# Fitting a nanobody to an archaeal TRASH domain-containing protein

The surface this nanobody covers is made of a helix, the loop that follows it, and neighbouring strands near the end of the target chain. It offers charged side chains, nonpolar patches and exposed backbone. The target is a TRASH domain-containing protein from Archaea, possibly just one domain of it.

Target sequence: MRSITISWLGWREVDSLRVPEKGCALCEATWGDYWEDVEGQRMFFCCDICAVEFKNMIREIKDQTGWNIIDEIKMTGDYRGRDCIALRNSEKYHFFIRFGSRGQIEAFMAKIG

Starting nanobody: EVQLVESGGGLVQAGGSLRLSCAASGFTVSLNKMGWYRQAPGKQRVVVASIQYNGNTKYSNSVKGRFTISRDNAKNTVYLQMNSLKPEDTAVYYCAKKEAEGVIGYSEKDYYWGQGTQVTVSS

Here is the predicted structure of the unmutated complex.
């Protein structure tokens, strides 16, 4: 079972001419060359659909929680659904998410721990 | 199964107060953005107030200072306290759990609504 952690804590420059060792922020694939700024950080995605999925997830977390900033997201799972934890100032927000073929959110379910 | 049941509506004179309740089941109110919406005759359903997981509240300009959204997490219930009511507040009030928003493909079925409770404010 794959687990991906994305952190916005600390400032970081990235070399967008190189695919990161961990690959796409959403699926870890190392093919492709799609880069996009998300929450002020340059991030790699294998394709535009994964970038759309990730940005939709960020928007939904903020809309549900009222947080203006997300410090970290840990995701476990794959395209069939991901169990996730978003962090802000030591507060945890647990949720399940699944995306459709165009990057839309098909399911989002807030969970207790 | 997600269910929302609104109550507390009725007929009230202008300047009066009402408290609406929304009993929720099938999900945890405190973990979700919840909202109150209203629909006046012949008009579109519009947002009145919302409350987010972190407790932040937002209000439409027409109700700011008069209405207060709140929740009781132990009872899994959302409230709308309506003070200084005006005839313009006459509408069917709906409680809603907003579904996820995203790219093209979301529709009205992505919202969970109650059946509504009528509020009528007479002059």
């Amino acid at each position: 079972m794959r687990s991906i952690t994305i952190s916005w804590l600390g400032w970081r420059e990235v070399d967008s001419l190189r695919v990161p060792e961990k690959g796409c922020a959403l699926c870890e694939a190392t093919w492709g060359d799609y880069w996009e700024d998300v929450e002020g950080q340059r991030m790699f995605f294998c394709c535009d659909i994964c970038a759309v999925e990730f940005k939709n997830m960020i928007r939904e977390i903020k809309d549900q929680t009222g947080w203006n900033i997300i410090d970290e997201i840990k995701m476990t799972g794959d395209y069939r659904g991901r169990d996730c934890i978003a962090l802000r100032n030591s507060e945890k927000y647990h949720f399940f998410i699944r995306f459709g073929s165009r990057g839309q959110i098909e399911a989002f379910m807030a969970k207790i721990g | 199964e997600v269910q929302l049941v609104e109550s507390g509506g009725g007929l009230v004179q202008a300047g009066g107060s009402l408290r609406l309740s929304c009993a929720a089941s099938g999900f945890t109110v405190s973990l979700n953005k919840m909202g109150w919406y209203r629909q006046a005759p012949g008009k579109q359903r519009v947002v009145v107030a919302s409350i987010q997981y972190n407790g932040n509240t937002k209000y439409s300009n027409s109700v700011k200072g008069r209405f207060t959204i709140s929740r009781d997490n132990a009872k899994n219930t959302v409230y709308l306290q309506m003070n200084s009511l005006k005839p313009e507040d006459t509408a069917v009030y709906y409680c809603a759990k907003k579904e996820a928003e995203g790219v093209i493909g979301y529709s009205e079925k992505d919202y969970y609504w109650g059946q509504g409770t009528q509020v009528t404010v007479s002059s």

All structures and binding outcomes here are computed predictions, and none comes from an experiment. Residues are numbered sequentially along each chain, not by an antibody scheme. Each round makes replacements in the nanobody's binding loops (CDR1, CDR2 and CDR3) and compares the result with the current lead, the best design so far.

## Round 1

Lys33 to Arg, Tyr53 to Phe, Glu99 to Lys and Ala100 to Pro are together predicted to weaken binding. In the starting design, binder Lys33 forms a salt bridge with target Asp63, and binder Tyr53 hydrogen-bonds to the backbone of target Lys92. Phe lacks the hydroxyl for that bond, but the variant has no reliable pose, and no single replacement can be blamed.

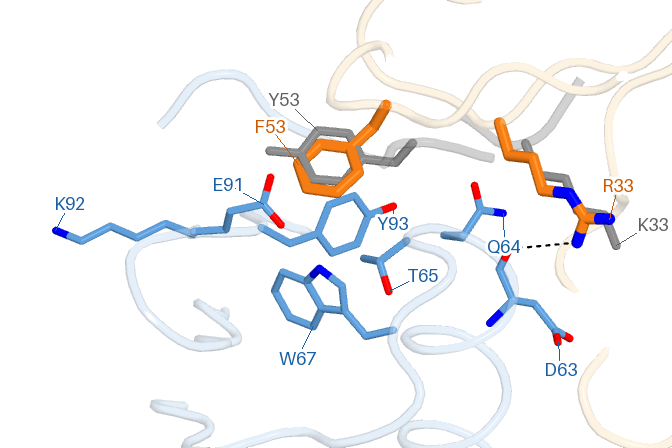
Tyr53 to Phe and Lys33 to Arg near target Asp63, Gln64 and Tyr93, with old side chains gray, new ones orange and target residues blue. Each close-up shows one of several predicted models, with close polar atoms joined by dashes; the text follows the consensus of the predictions, so the two can differ.

## Round 2

Thr28 to Ser, Tyr53 to Pro, Ala100 to Arg and Glu101 to Asp are predicted to weaken binding greatly. The current lead rests Ala100 against target Glu60, Ile105 and Phe108, where Arg may not fit. Proline could also disturb the backbone hydrogen bond between binder position 53 and target Gln64. These possible causes cannot be separated.

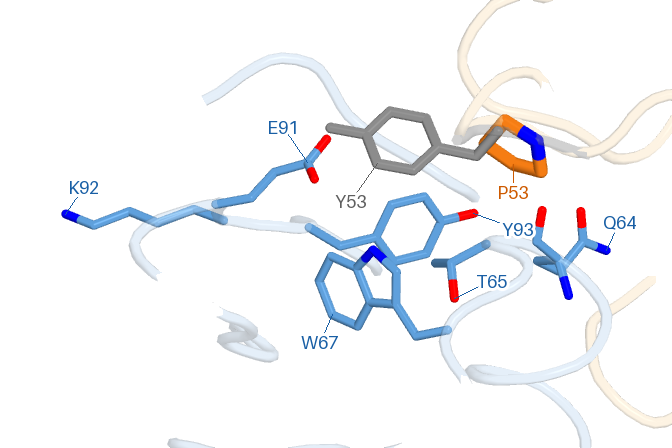
Tyr53 to Pro, overlaid on the current lead's pose, near target Gln64, Thr65 and Tyr93.

## Round 3

Tyr53 to Val, alone, sharply weakens predicted binding. The tyrosine in CDR2 lies against target Thr65, Glu91 and Tyr93, whereas the variant cannot be placed with confidence. In this sequence background, the interface may be unable to spare the ring's packing and its hydroxyl.

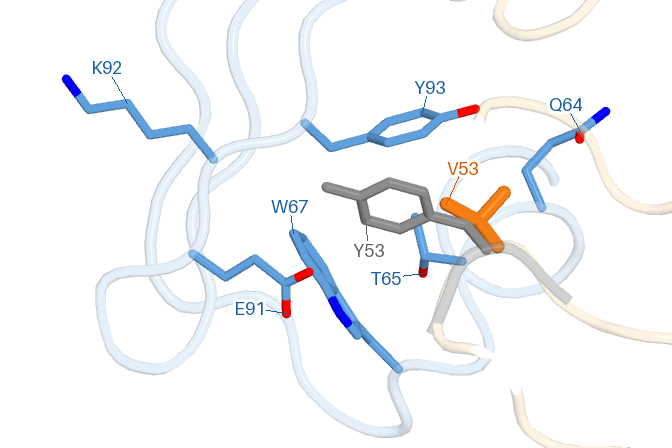
Tyr53 to Val on the current lead's pose, beside target Thr65, Glu91 and Tyr93.

## Round 4

Glu101 to Tyr is predicted to strengthen binding. This CDR3 position gives up a backbone hydrogen bond to target Glu60, and the tyrosine only grazes target Glu106 and Ala107. Those contacts do not explain the gain, which may come from removing a negative charge near acidic target residues. The variant becomes the current lead.

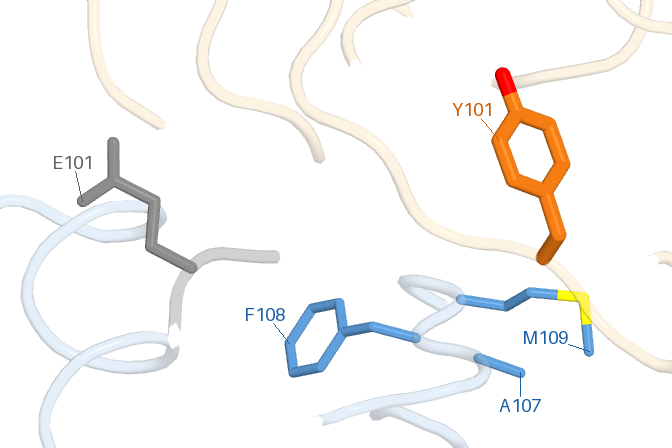
Glu101 to Tyr near target Ala107, Phe108 and Met109, with the old binder laid onto the new pose.

## Round 5

Asn54 to Leu is predicted to weaken binding severely. The asparagine in CDR2 nestles against target Thr65 and Gly66, where the helix ends, and hydrogen-bonds to their backbone. Leucine is similar in size but has no polar group, so losing these bonds is a likely cause.

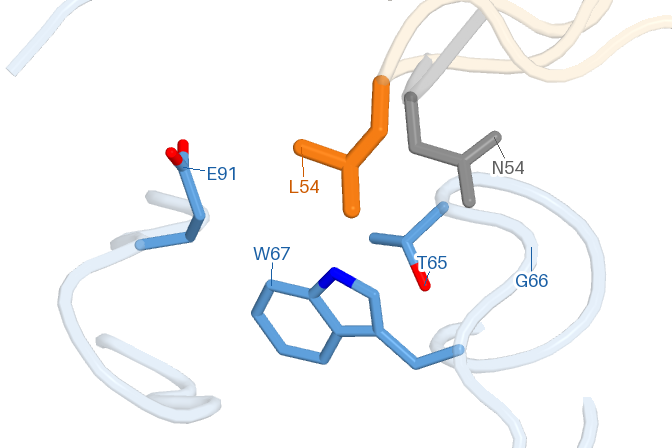
Asn54 to Leu beside target Thr65, Gly66 and Trp67.

## Round 6

With Asn54 to Asp, modelled binding is much weaker, and no dependable pose emerges. Aspartate keeps the shape of asparagine but cannot donate a side-chain hydrogen bond. Its negative charge probably sits poorly against the backbone carbonyls of target Thr65 and Gly66.

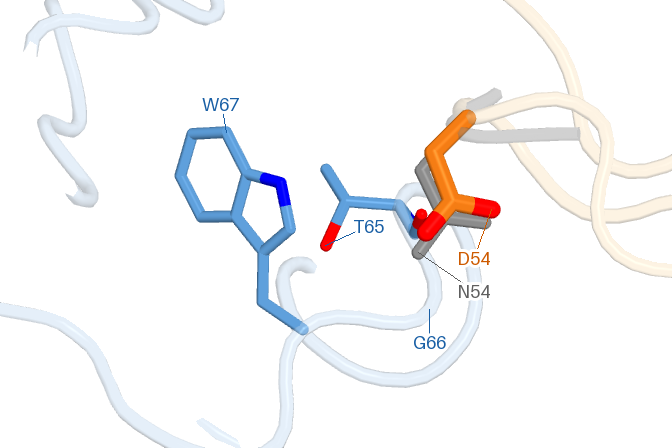
Asn54 to Asp on the current lead's pose, near target Thr65, Gly66 and Trp67.

## Round 7

Asn54 to Glu is also expected to weaken binding greatly. Glutamate is longer than aspartate and likewise offers the target backbone no donor. Taken together, the three replacements suggest that this site depends on the asparagine amide.

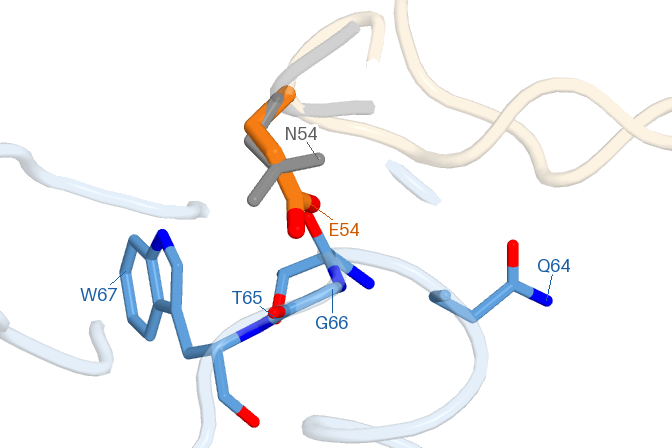
Asn54 to Glu on the current lead's pose, alongside target Gln64 through Trp67.

## Round 8

Leu31 to Trp weakens predicted binding by a wide margin. The leucine in CDR1 fits against target Ala110, Lys111 and Ile112 while its backbone bonds to target Tyr93. Tryptophan is hydrophobic too, but its broad, rigid ring may be too large to preserve that arrangement.

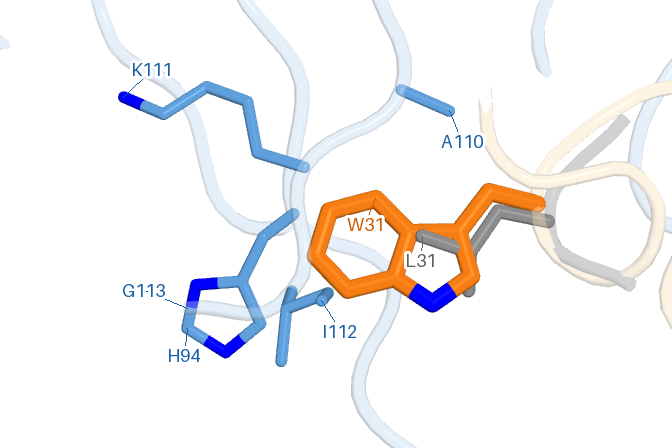
Leu31 to Trp on the current lead's pose, beside target Ala110, Lys111 and Ile112.

## Round 9

Ala100 to Met is predicted to weaken binding markedly. In the current lead, the small alanine touches target Phe108. The methionine variant has no trustworthy placement, perhaps because a longer side chain holds CDR3 away from the target strand.

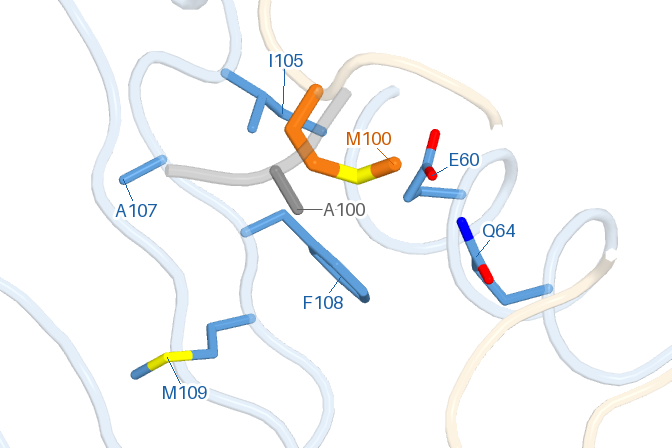
Ala100 to Met among target Glu60, Gln64, Ile105 and Phe108.

## Round 10

For Tyr101 to Asp, the prediction is far weaker binding. The tyrosine makes only glancing contact with target Glu106 and Ala107, so there is little packing to lose. As round 4 suggested, an acid here may be repelled by target Glu60 and Glu106.

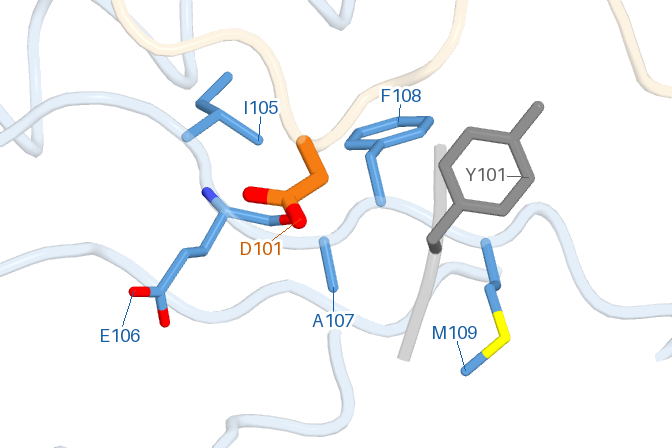
Tyr101 to Asp on the current lead's pose, along target Ile105 through Met109.

## Round 11

Lys98 to Asn is predicted to weaken binding substantially. In the current lead, this CDR3 lysine forms salt bridges with Glu60 and Asp63 on the target helix. Asparagine is short and neutral, so it presumably lacks both the reach and the charge to replace them.

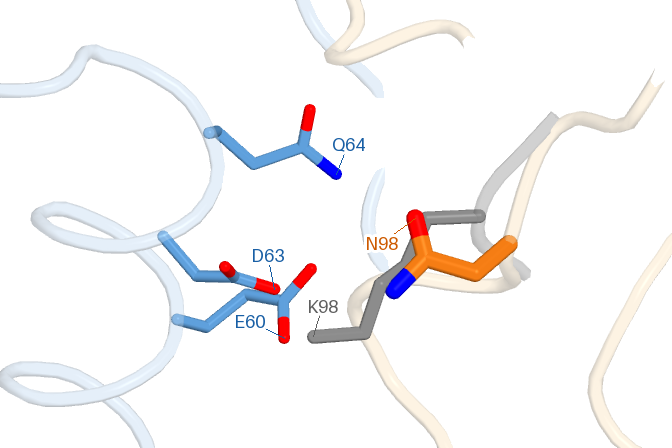
Lys98 to Asn on the current lead's pose, near target Glu60, Asp63 and Gln64.

## Round 12

Ala100 to Pro leaves computed binding much weaker, with no convincing pose. Proline is fairly compact, but it restricts the backbone and removes its NH group. That may keep CDR3 from adopting the shape that brings the alanine against target Phe108.

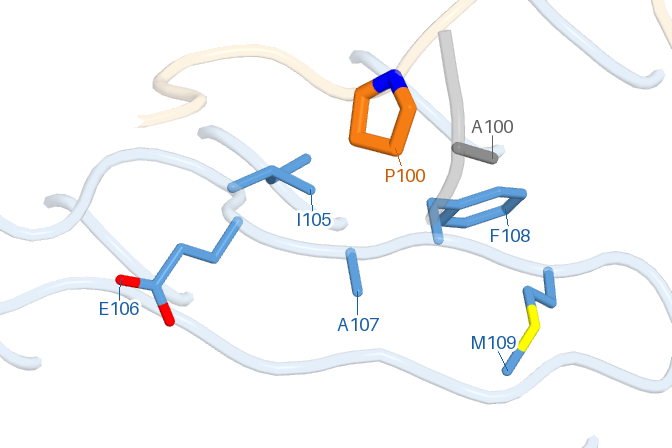
Ala100 to Pro on the current lead's pose, beside target Ile105, Ala107 and Phe108.

## Round 13

Asn32 to Tyr, Tyr53 to Val, Lys98 to Arg and Tyr101 to Phe are together predicted to strengthen binding. Where binder Asn32 only brushed target Gln64 and Ala110, the new tyrosine lies against Ala110 and hydrogen-bonds to its backbone. Binder Arg98 keeps the salt bridges to target Glu60 and Asp63, and binder Phe101 rests on target Glu106.

Binder Val53 loses the hydrogen bond to target Lys92 but retains the backbone bond to target Gln64 and contact with Thr65 and Tyr93. The replacement that was so costly in round 3 is therefore tolerated in this company, possibly because new contacts compensate. No single change can take the credit, and all four pass into the current lead.

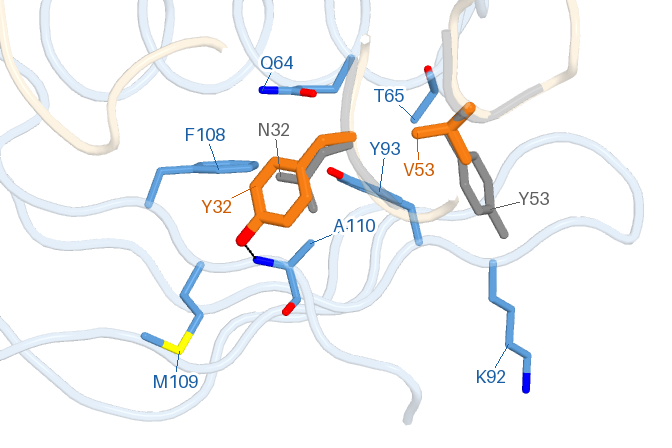
Tyr53 to Val and Asn32 to Tyr with target Gln64, Thr65, Tyr93 and Ala110.

## Round 14

Gly102 to Phe leaves predicted binding essentially unchanged. The glycine scarcely reaches target Gln104 and Ile105, while the phenylalanine settles against Ile105. An added contact evidently need not bring a net gain, and the current lead keeps its glycine.

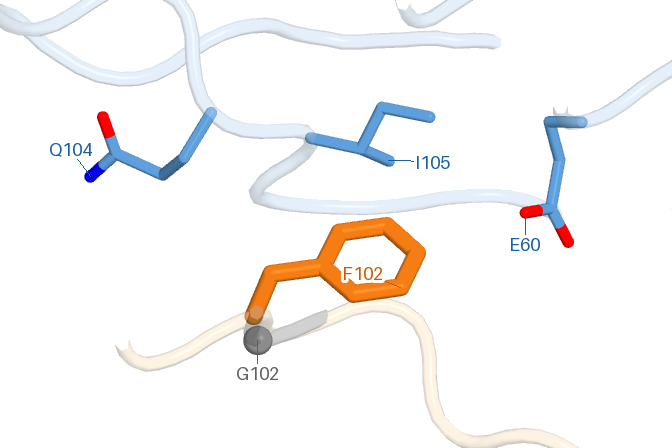
Gly102 to Phe near target Glu60, Gln104 and Ile105.

## Round 15

Lys33 to Asn is predicted to weaken binding greatly. This CDR1 lysine lies along target Asp63 and Gln64, pairing its charge with Asp63 and bonding through its backbone to Gln64. Asparagine cannot form the salt bridge and probably loses much of the packing too.

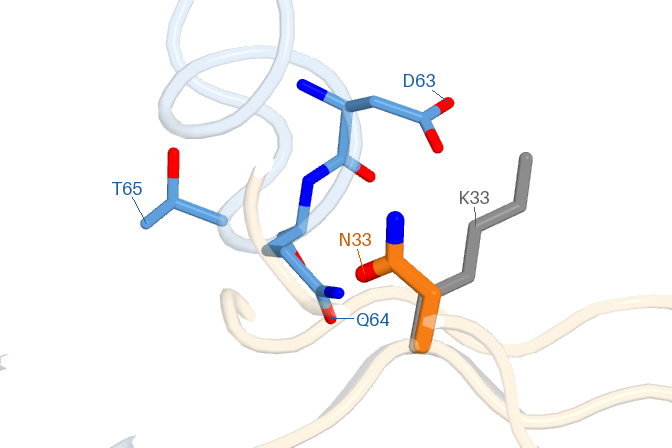
Lys33 to Asn on the current lead's pose, beside target Asp63, Gln64 and Thr65.

## Round 16

Lys33 to Tyr also weakens modelled binding sharply. The nanobody takes a different pose, with the tyrosine against target Cys47 and Ile49. Both neutral replacements suggest that the charge pair with target Asp63 helps hold the binder in place.

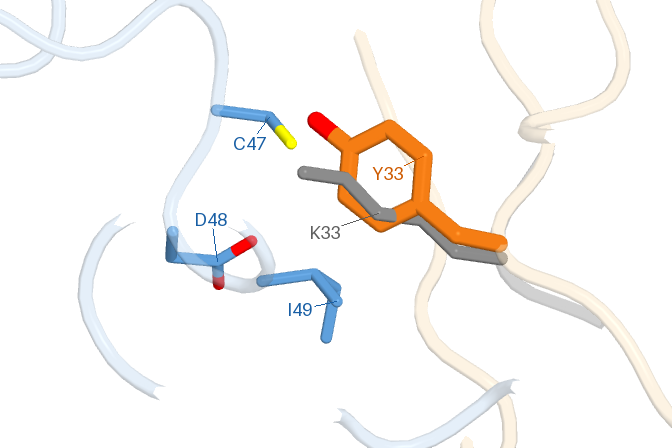
Lys33 to Tyr near target Cys47, Asp48 and Ile49, with the old binder laid onto the new pose.

## Round 17

Phe101 to Ala is predicted to strengthen binding. The ring's contact with target Glu106 gives way to packing against target Ile105 and a backbone-to-backbone hydrogen bond with it. Elsewhere, binder Glu99 gains a backbone bond with target Phe108, binder Tyr32 reaches target Met109, and binder Val103 meets target Arg102. A smaller side chain plausibly lets CDR3 lie close enough to pair with the target strand. This variant becomes the current lead.

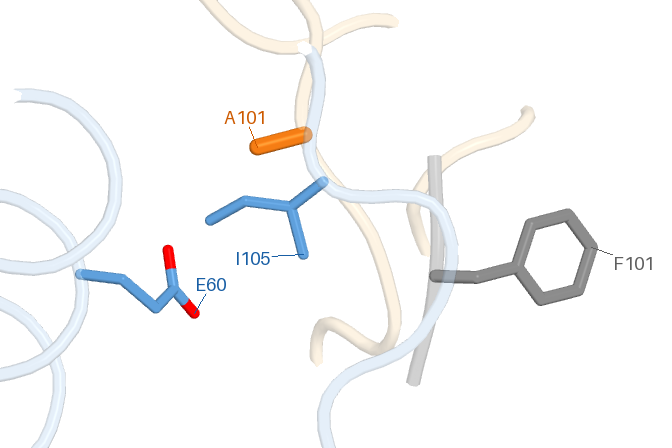
Phe101 to Ala near target Glu60 and Ile105, with the old binder laid onto the new pose.

## Round 18

Leu31 to Asp is expected to weaken binding severely. The leucine covers target Ala110, Lys111 and Ile112, and the variant finds no reliable pose. Aspartate offers little nonpolar surface, and burying its charge there would probably be costly.

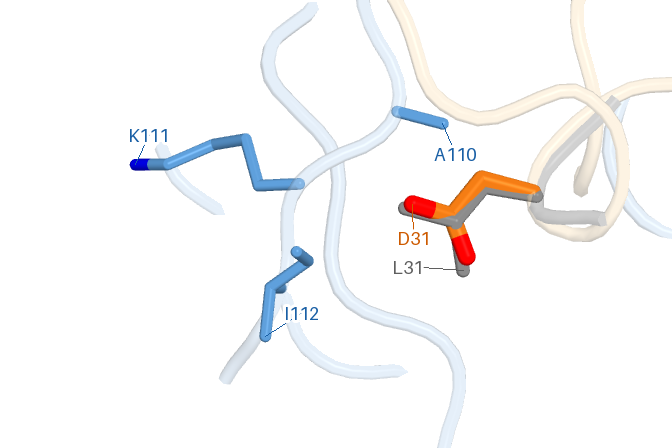
Leu31 to Asp on the current lead's pose, beside target Ala110, Lys111 and Ile112.

## What the target wants from a binder

The best design is the one from round 17, predicted to bind far more strongly than the start and modelled with a confident interface. Relative to the start, it carries Asn32 to Tyr, Tyr53 to Val, Lys98 to Arg and Glu101 to Ala.

Final nanobody: EVQLVESGGGLVQAGGSLRLSCAASGFTVSLYKMGWYRQAPGKQRVVVASIQVNGNTKYSNSVKGRFTISRDNAKNTVYLQMNSLKPEDTAVYYCAKREAAGVIGYSEKDYYWGQGTQVTVSS

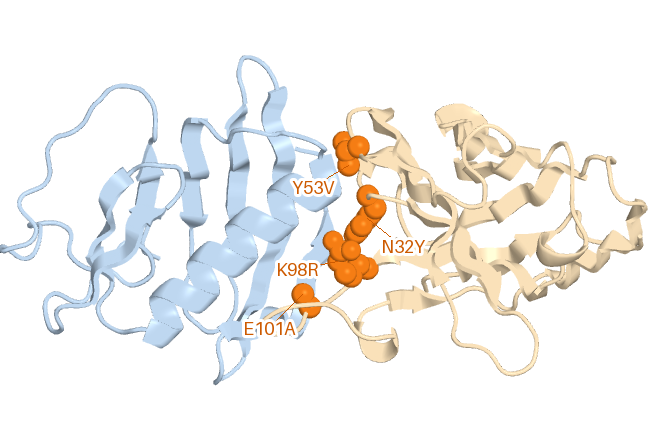
The final complex, with the target pale blue, the binder pale orange and side chains that differ from the start as orange spheres.

Along the target helix, the predictions favor long, positive side chains: binder Lys33 facing target Asp63, and Arg or Lys at binder position 98 facing target Glu60 and Asp63. At the helix end, they favor amides that bond to the target backbone, above all binder Asn54. Binder Gln52 makes a similar contact but is untested.

Around target Ala110, they favor a medium-sized hydrophobic residue, binder Leu31. Binder Tyr32 adds packing and a hydrogen bond there, although its effect is never isolated. Along the target strand from Ile105 to Phe108, they favor alanine at binder positions 100 and 101, apparently so that the backbones can pair.

On the binder, the predictions argue against acids at 31, 54 and 101, excess bulk at 31 and 100, proline at 100, a nonpolar residue at 54, and loss of positive charge at 33 or 98. Position 53 depends on context, with valine faring well only alongside other replacements.